Substitutions in a nanobody against a Myxococcia CRM domain-containing protein

Target sequence: MPLTGKQRRHLRALGHHLEPVVIVGQSGVTEGVIAAVEQALQDHELIKVKINEGPETRQEASARIAEGTGAEQAQLLGRTALYFKKRKEKSKFEKF

Starting nanobody: EVQLVESGGGLVQAGGSLRLSCVASGITIGSRSMAWYRQPPGNERDWVATIYRDSALYADSVKGRFTVSRDNAKNTLYLQMNSLEPEDTATYYCWDSREQIWGQGTLVTVSS

Predicted starting complex, target first:
């Protein structure tokens, strides 16, 4: 289910001080990056990814990440993006 | 309907090897991230490995000993476990990233 504008604002507020846990390098959103993003989402549900220069647009990067993980982008700000995927079990985001 | 069925667990002596299998139905494993987790007796579930297409990540505790792989024709995920230690004793679970579905688990017991 897509994030609402209210949910996006809430997630952005929570994510403001997060440090990037995954870095997308010059090779772009590789298979290794998708595996890393998936593990980070299972650990944290809301993560910050640093998107350095690569061959994909930011929209293409989001499509590749969504295909591999099911995550949604809550924010894209400069070279960083917030991605969100709620865990089915023991989620920190049951009521948002 | 998505189902994941693990097999291949058993009793093995330390230093030995086992290969676990996870047969998937209702999904195509090659189109998504898949993972192995394990739950030691009396403990929480721990991440073991994640694979997307041809790229895999491993927990530090299993690097160099475990290899995750897939056979897309059989829609099956594998975990090759070598140089097993008693600390590897756990129920091993296959996990699908898209539906977030767990299998029933397969027990691995490593005796010293």

The site on the target combines a helical stretch from Glu31 to Gln42, another from Arg64 to Thr69, and a basic loop from Lys85 to Lys88. Residues are numbered sequentially along each chain, not by an antibody scheme. All structures here are computed, so every effect on binding is a prediction, not a measurement. Substitutions are always in the binder and are made on the incumbent, the best design so far.

1. Q: Ser33 in CDR1 rests against the target's Glu38. True or false: S33T weakens predicted binding. A: False, it strengthens it, and this design becomes the incumbent. Thr33 packs against the target's Ile34 and hydrogen-bonds to its Gly68 backbone, so the added methyl probably helps seat the hydroxyl. Elsewhere, binder Tyr37 and Ser97 gain hydrogen bonds to target Gln42 and Glu38, while binder Trp47 and Thr50 lose their hold on target Gln39.

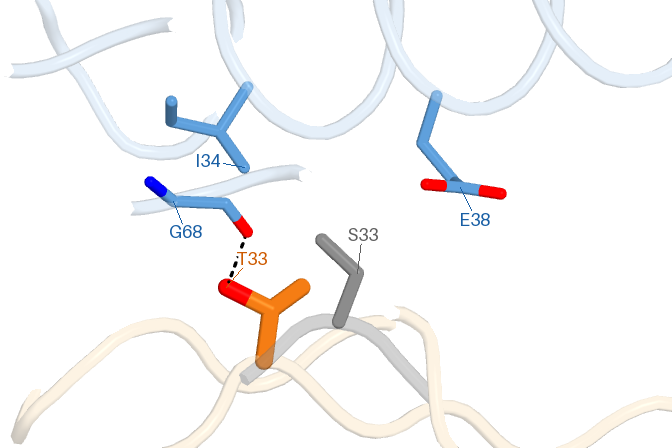
S33T beside target Ile34, Glu38 and Gly68, with the old side chain gray, the new one orange and target residues blue. In every panel, a dashed line is a polar contact in that particular model; some don't hold up in repeat predictions, and the text doesn't count them.

2. Q: In CDR2, Tyr52 lies against the target's Glu31, Ile34 and Gly68, and Leu57 grazes its Glu31, Gly32 and Ala35. Could you say whether Y52F+L57V is likely to hurt the interaction? A: No, it should help, and both substitutions are kept. Phe52 retains the ring's contacts and adds target Arg64, while Val57 settles onto target Glu31 and Gly32. Binder Glu99 also gains a salt bridge to target Lys88. Closer nonpolar packing may explain the gain, though neither substitution can be credited separately.

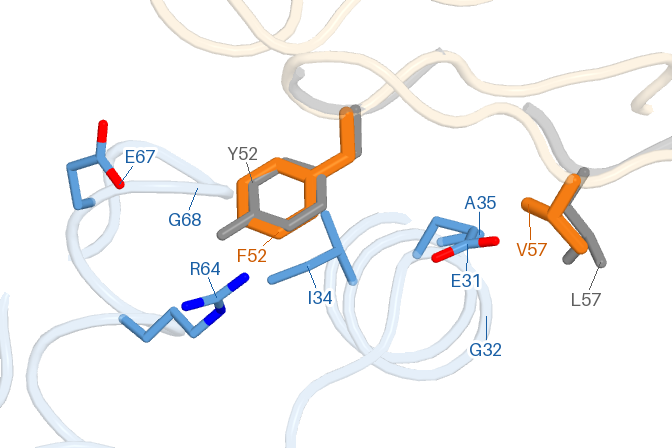
Y52F+L57V with target Glu31, Gly32, Ile34, Ala35, Arg64 and Gly68.

3. Q: Arg53 in CDR2 forms a salt bridge with the target's Glu67 but sits near its like-charged Arg64, and Ser55 leans on its Glu31. Were the binder to carry R53Y+S55K, how would it fare? A: Likely on par with the incumbent, which stays. Tyr53 hydrogen-bonds to target Glu67, Lys55 still leans on Glu31, and binder Glu99 loses its salt bridge. Relief from repulsion may offset the lost charge pairing.

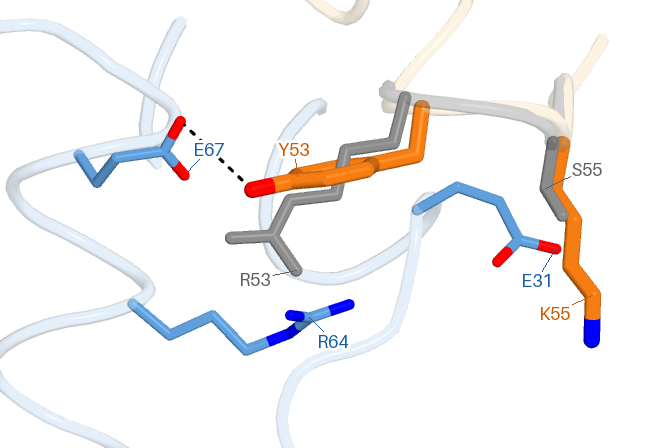
R53Y+S55K with target Glu31, Arg64 and Glu67.

4. Q: Trp95 in CDR3 packs against the target's Gln42. Is W95E harmful or helpful to the modeled complex? A: Very harmful, leaving no reliable pose. Glutamate gives up a broad aromatic surface and probably brings negative charge too near the target's Glu38.

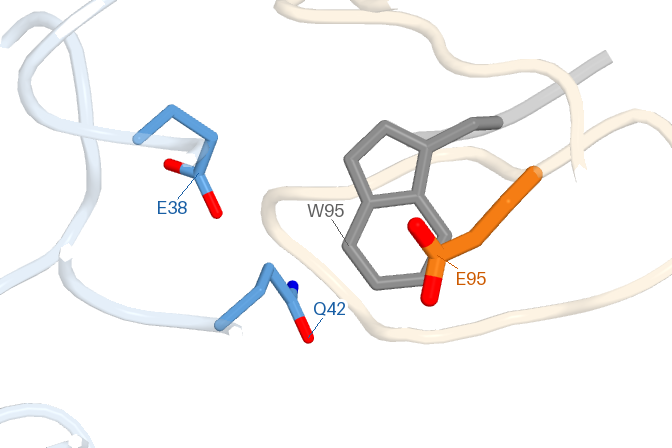
W95E with target Glu38 and Gln42.

5. Q: Arg53 pairs with the target's Glu67, and Arg98 in CDR3 only brushes its Lys85. True or false: R53Y+R98P makes a weaker predicted binder. A: True, much weaker, with no dependable placement. Proline restricts the backbone and might distort CDR3, but this design alone cannot separate the substitutions.

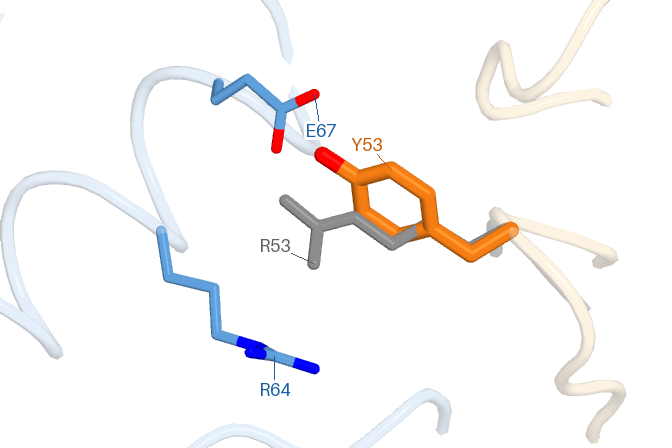
R53Y, overlaid on the incumbent's pose, with target Arg64 and Glu67.

6. Q: In CDR2, Arg53 pairs with the target's Glu67, Ala56 skims its Glu31, and Val57 rests on its Glu31 and Gly32. Is R53G+A56P+V57I likely to hurt the interaction? A: Yes, it likely hurts badly, and no convincing complex forms. A flexible glycine and a rigid proline could reshape the loop, though any of the three may be responsible.

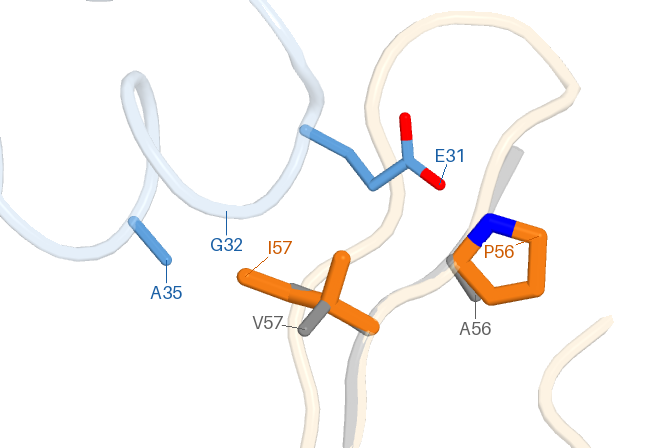
A56P and V57I, overlaid on the incumbent's pose, with target Glu31, Gly32 and Ala35.

7. Q: Phe52 contacts the target's Glu31, Ile34, Arg64 and Gly68. How would a binder carrying F52S compare with the incumbent? A: Likely far worse, with its position on the target uncertain. Serine is presumably too small and polar to replace a ring that spans both helices.

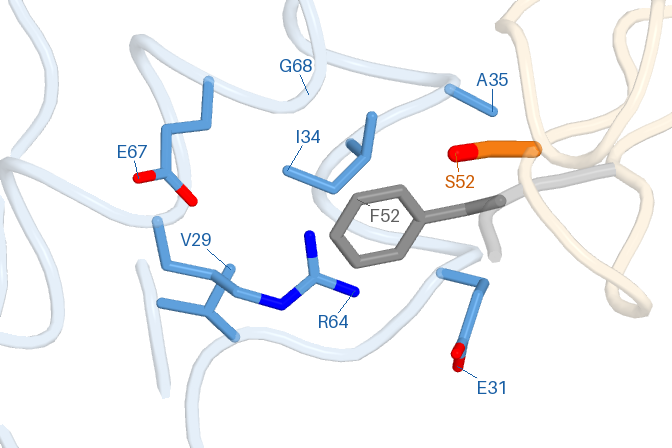
F52S with target Glu31, Ile34, Arg64 and Gly68.

8. Q: Does F52L, replacing the same helix-spanning ring, harm or help the predicted complex? A: It harms it greatly, again without a trustworthy pose. Leucine is hydrophobic too, so the site appears to need the reach and flat shape of an aromatic ring.

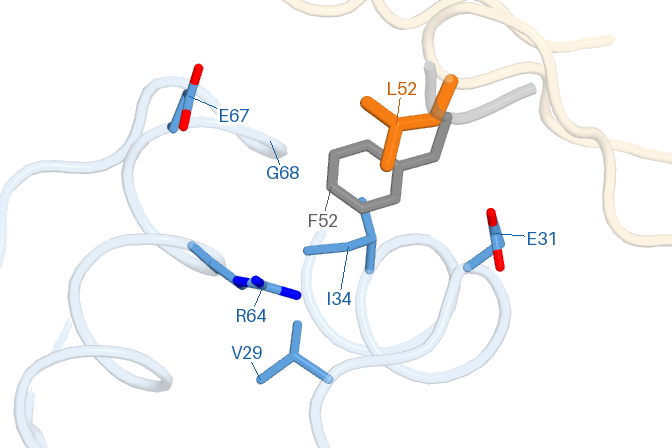
F52L with target Glu31, Ile34, Arg64 and Gly68.

9. Q: Thr33 hydrogen-bonds to the target's Gly68 backbone, and Arg53 pairs with its Glu67. True or false: T33S+R53Y lowers predicted affinity. A: True, and the incumbent stands. Ser33 touches target Gly68 without the hydrogen bond, while Tyr53 packs on Arg64 and bonds to Glu67. Binder Trp95 leaves target Gln42, and the Glu99 salt bridge disappears. The result is consistent with threonine's advantage in design 1.

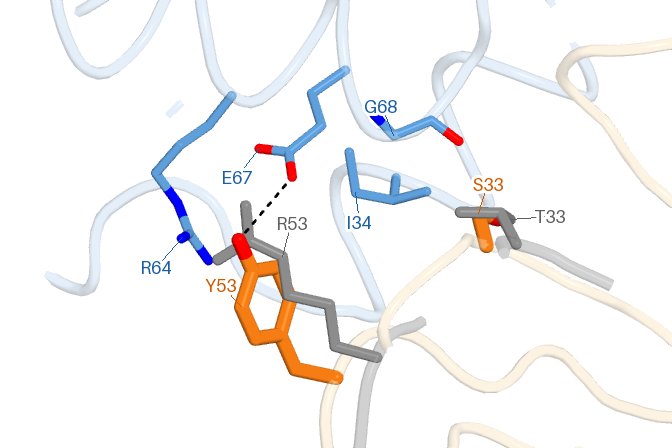
T33S+R53Y with target Ile34, Arg64, Glu67 and Gly68.

10. Q: Would you expect R53Y alone, replacing the arginine near the target's Arg64 and Glu67, to hurt the interaction? A: No, it probably stays about the same, and the incumbent is unchanged. A hydrogen bond to target Glu67 replaces both the salt bridge and the repulsion. This neutrality points to R98P as the problem in design 5 and T33S in design 9.

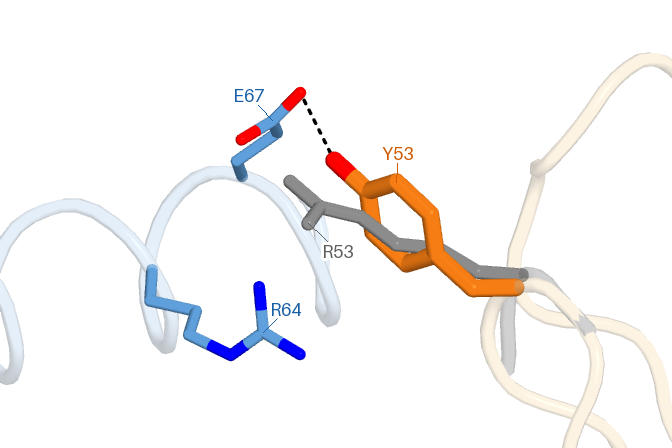
R53Y with target Arg64 and Glu67.

11. Q: Ser97 in CDR3 hydrogen-bonds to the target's Glu38, Lys85 and Thr69 backbone, and its own backbone also bonds to Lys85. Were it changed by S97Y, how would the binder fare? A: Likely far worse, with no settled pose. Tyrosine's hydroxyl sits on a large ring that probably cannot fit this tight polar junction.

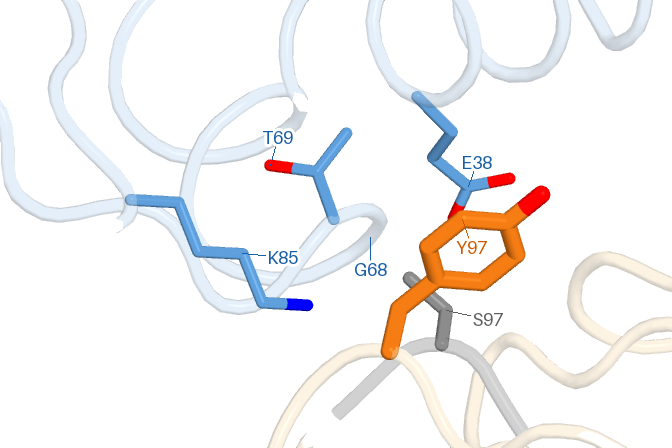
S97Y with target Glu38, Gly68, Thr69 and Lys85.

12. Q: Thr33, Arg53 and Arg98 meet the target's Gly68, Glu67 and, faintly, Lys85. Is T33S+R53Y+R98P harmful or helpful in the model? A: Severely harmful, with no credible arrangement. Design 9 still docks without the proline, which again implicates R98P.

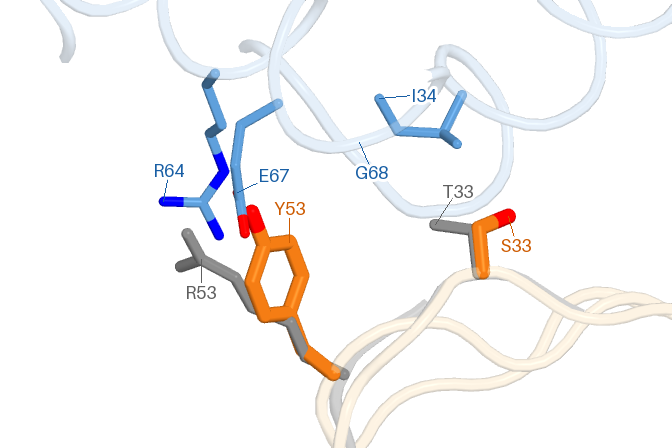
T33S and R53Y, overlaid on the incumbent's pose, with target Ile34, Arg64, Glu67 and Gly68.

13. Q: Trp95 lies on the target's Gln42, and Ser97 links its Glu38, Thr69 and Lys85. True or false: W95L+S97T weakens computed binding. A: True, by a wide margin, and the pose shifts. Leu95 still touches target Gln42, but Thr97 loses serine's side-chain bonds to Thr69 and Lys85. Binder Thr33 also loses target Gly68, and Phe52 loses Arg64. Either less bulk at 95 or more at 97 could displace the binder.

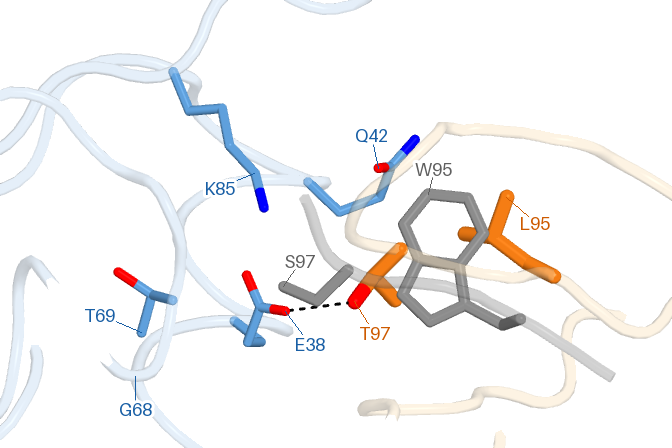
W95L+S97T with target Glu38, Gln42, Gly68, Thr69 and Lys85.

14. Q: Arg53 pairs with the target's Glu67, Ser97 fills the polar junction, and Glu99 in CDR3 holds target Lys88 by a backbone hydrogen bond and a salt bridge. Is R53Y+S97H+E99R likely to hurt? A: Yes, the predicted loss is large and the docking unreliable. Histidine may crowd the junction and arginine may repel Lys88, but their effects are not separated.

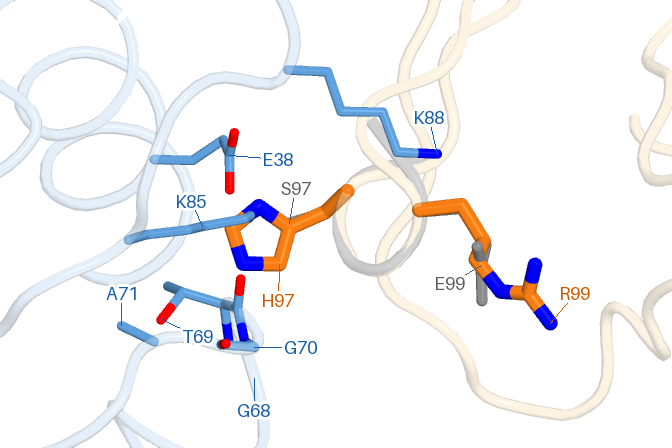
S97H and E99R, overlaid on the incumbent's pose, with target Glu38, Thr69, Lys85 and Lys88.

15. Q: Ser97 bonds to the target through both side chain and backbone. How would S97P fare against the incumbent? A: Likely much worse, with no clear binding mode. Proline has neither a hydroxyl nor a backbone NH, so it probably breaks the network despite its modest size.

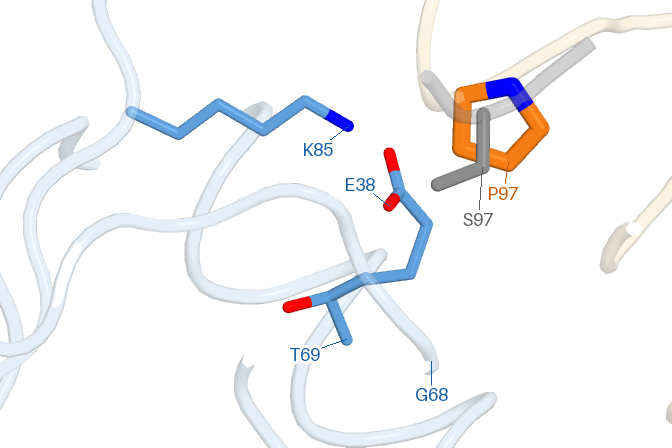
S97P, overlaid on the incumbent's pose, with target Glu38, Gly68, Thr69 and Lys85.

16. Q: Phe52 spans the target's helices, Ser55 touches its Glu31, and Arg98 brushes its Lys85. Is F52K+S55T+R98T harmful or helpful? A: Strongly harmful in the prediction, which cannot place the binder. Losing the ring could suffice, given designs 7 and 8, though the threonines are untested alone.

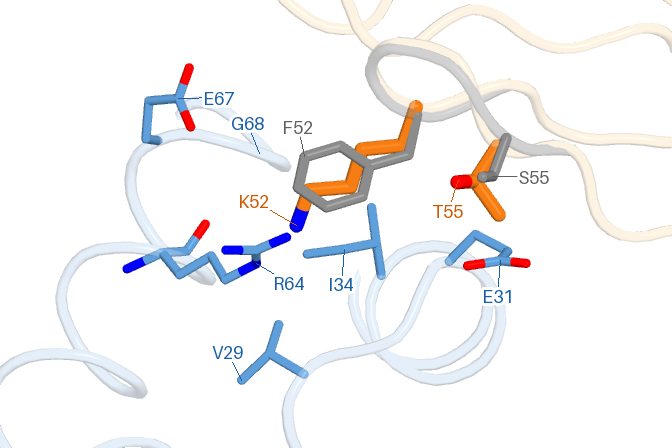
F52K and S55T, overlaid on the incumbent's pose, with target Glu31, Ile34, Arg64 and Gly68.

17. Q: Glu99 engages the target's Lys88 through backbone and charge. True or false: E99W makes a weaker predicted binder. A: True, far weaker, with no firm pose. Design 3 loses the salt bridge at no net cost, so tryptophan's bulk or its effect on the loop seems the likelier cause.

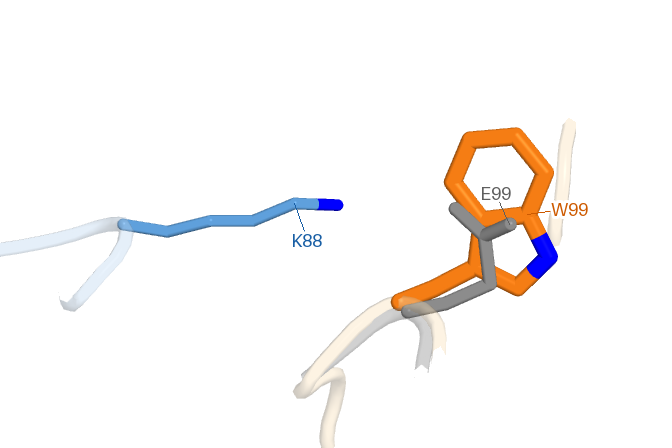
E99W, overlaid on the incumbent's pose, with target Lys88.

18. Q: Arg53 pairs with the target's Glu67, Ser55 touches its Glu31, and Ile101 in CDR3 grazes its Lys88. Could you say whether R53Y+S55K+I101V is likely to hurt? A: No, it should help, and it becomes the incumbent. Tyr53 bonds to target Glu67, Lys55 rests on Glu31, and binder Glu99 loses its salt bridge. Only I101V distinguishes this from design 3, so it seems to tip the balance. Val101 still only grazes target Lys88, and the contacts do not explain the gain.

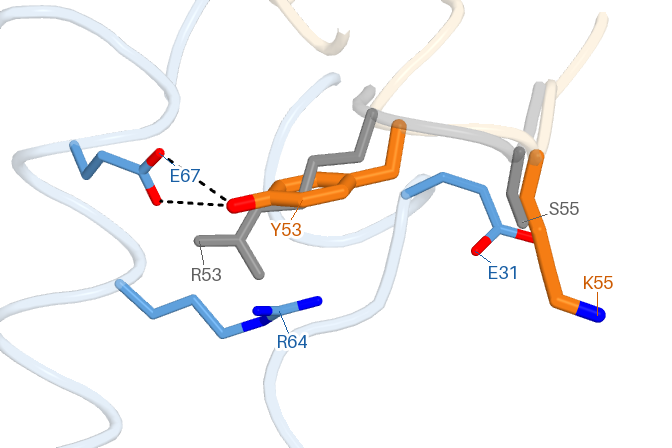
R53Y and S55K with target Glu31, Arg64 and Glu67.

Design 18 is the best overall, carrying S33T+Y52F+R53Y+S55K+L57V+I101V. It is predicted to bind far better than the start, with moderate confidence in its interface.

Final sequence: EVQLVESGGGLVQAGGSLRLSCVASGITIGSRTMAWYRQPPGNERDWVATIFYDKAVYADSVKGRFTVSRDNAKNTLYLQMNSLEPEDTATYYCWDSREQVWGQGTLVTVSS

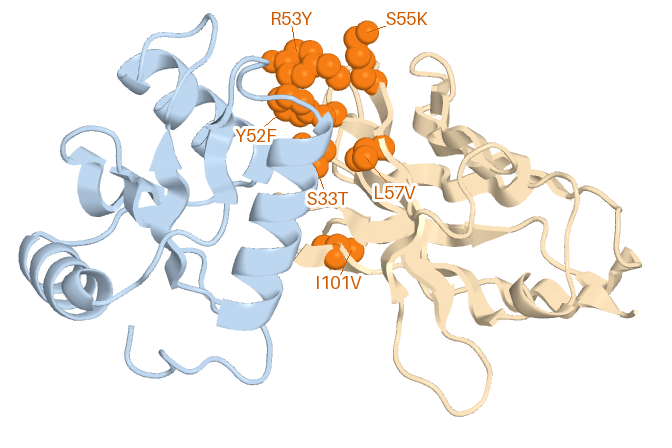
The final complex, with the target pale blue, the binder pale orange and side chains that differ from the start as orange spheres.

For this target, the predictions favor a binder with an aromatic ring at 52 spanning the helices, threonine at 33 against target Ile34 and Gly68, and tryptophan at 95 against target Gln42. They favor a small serine at 97 linking target Glu38, Thr69 and Lys85, with the binder backbone at 99 and 100 bonding to the basic loop. Binder position 53 accepts arginine or tyrosine facing target Glu67, while Lys55, Val57 and Val101 are supported only in combination with other substitutions. The predictions disfavor a nonaromatic residue at 52, an acid at 95, bulk at 97 or 99, and proline at 97 or, probably, 98.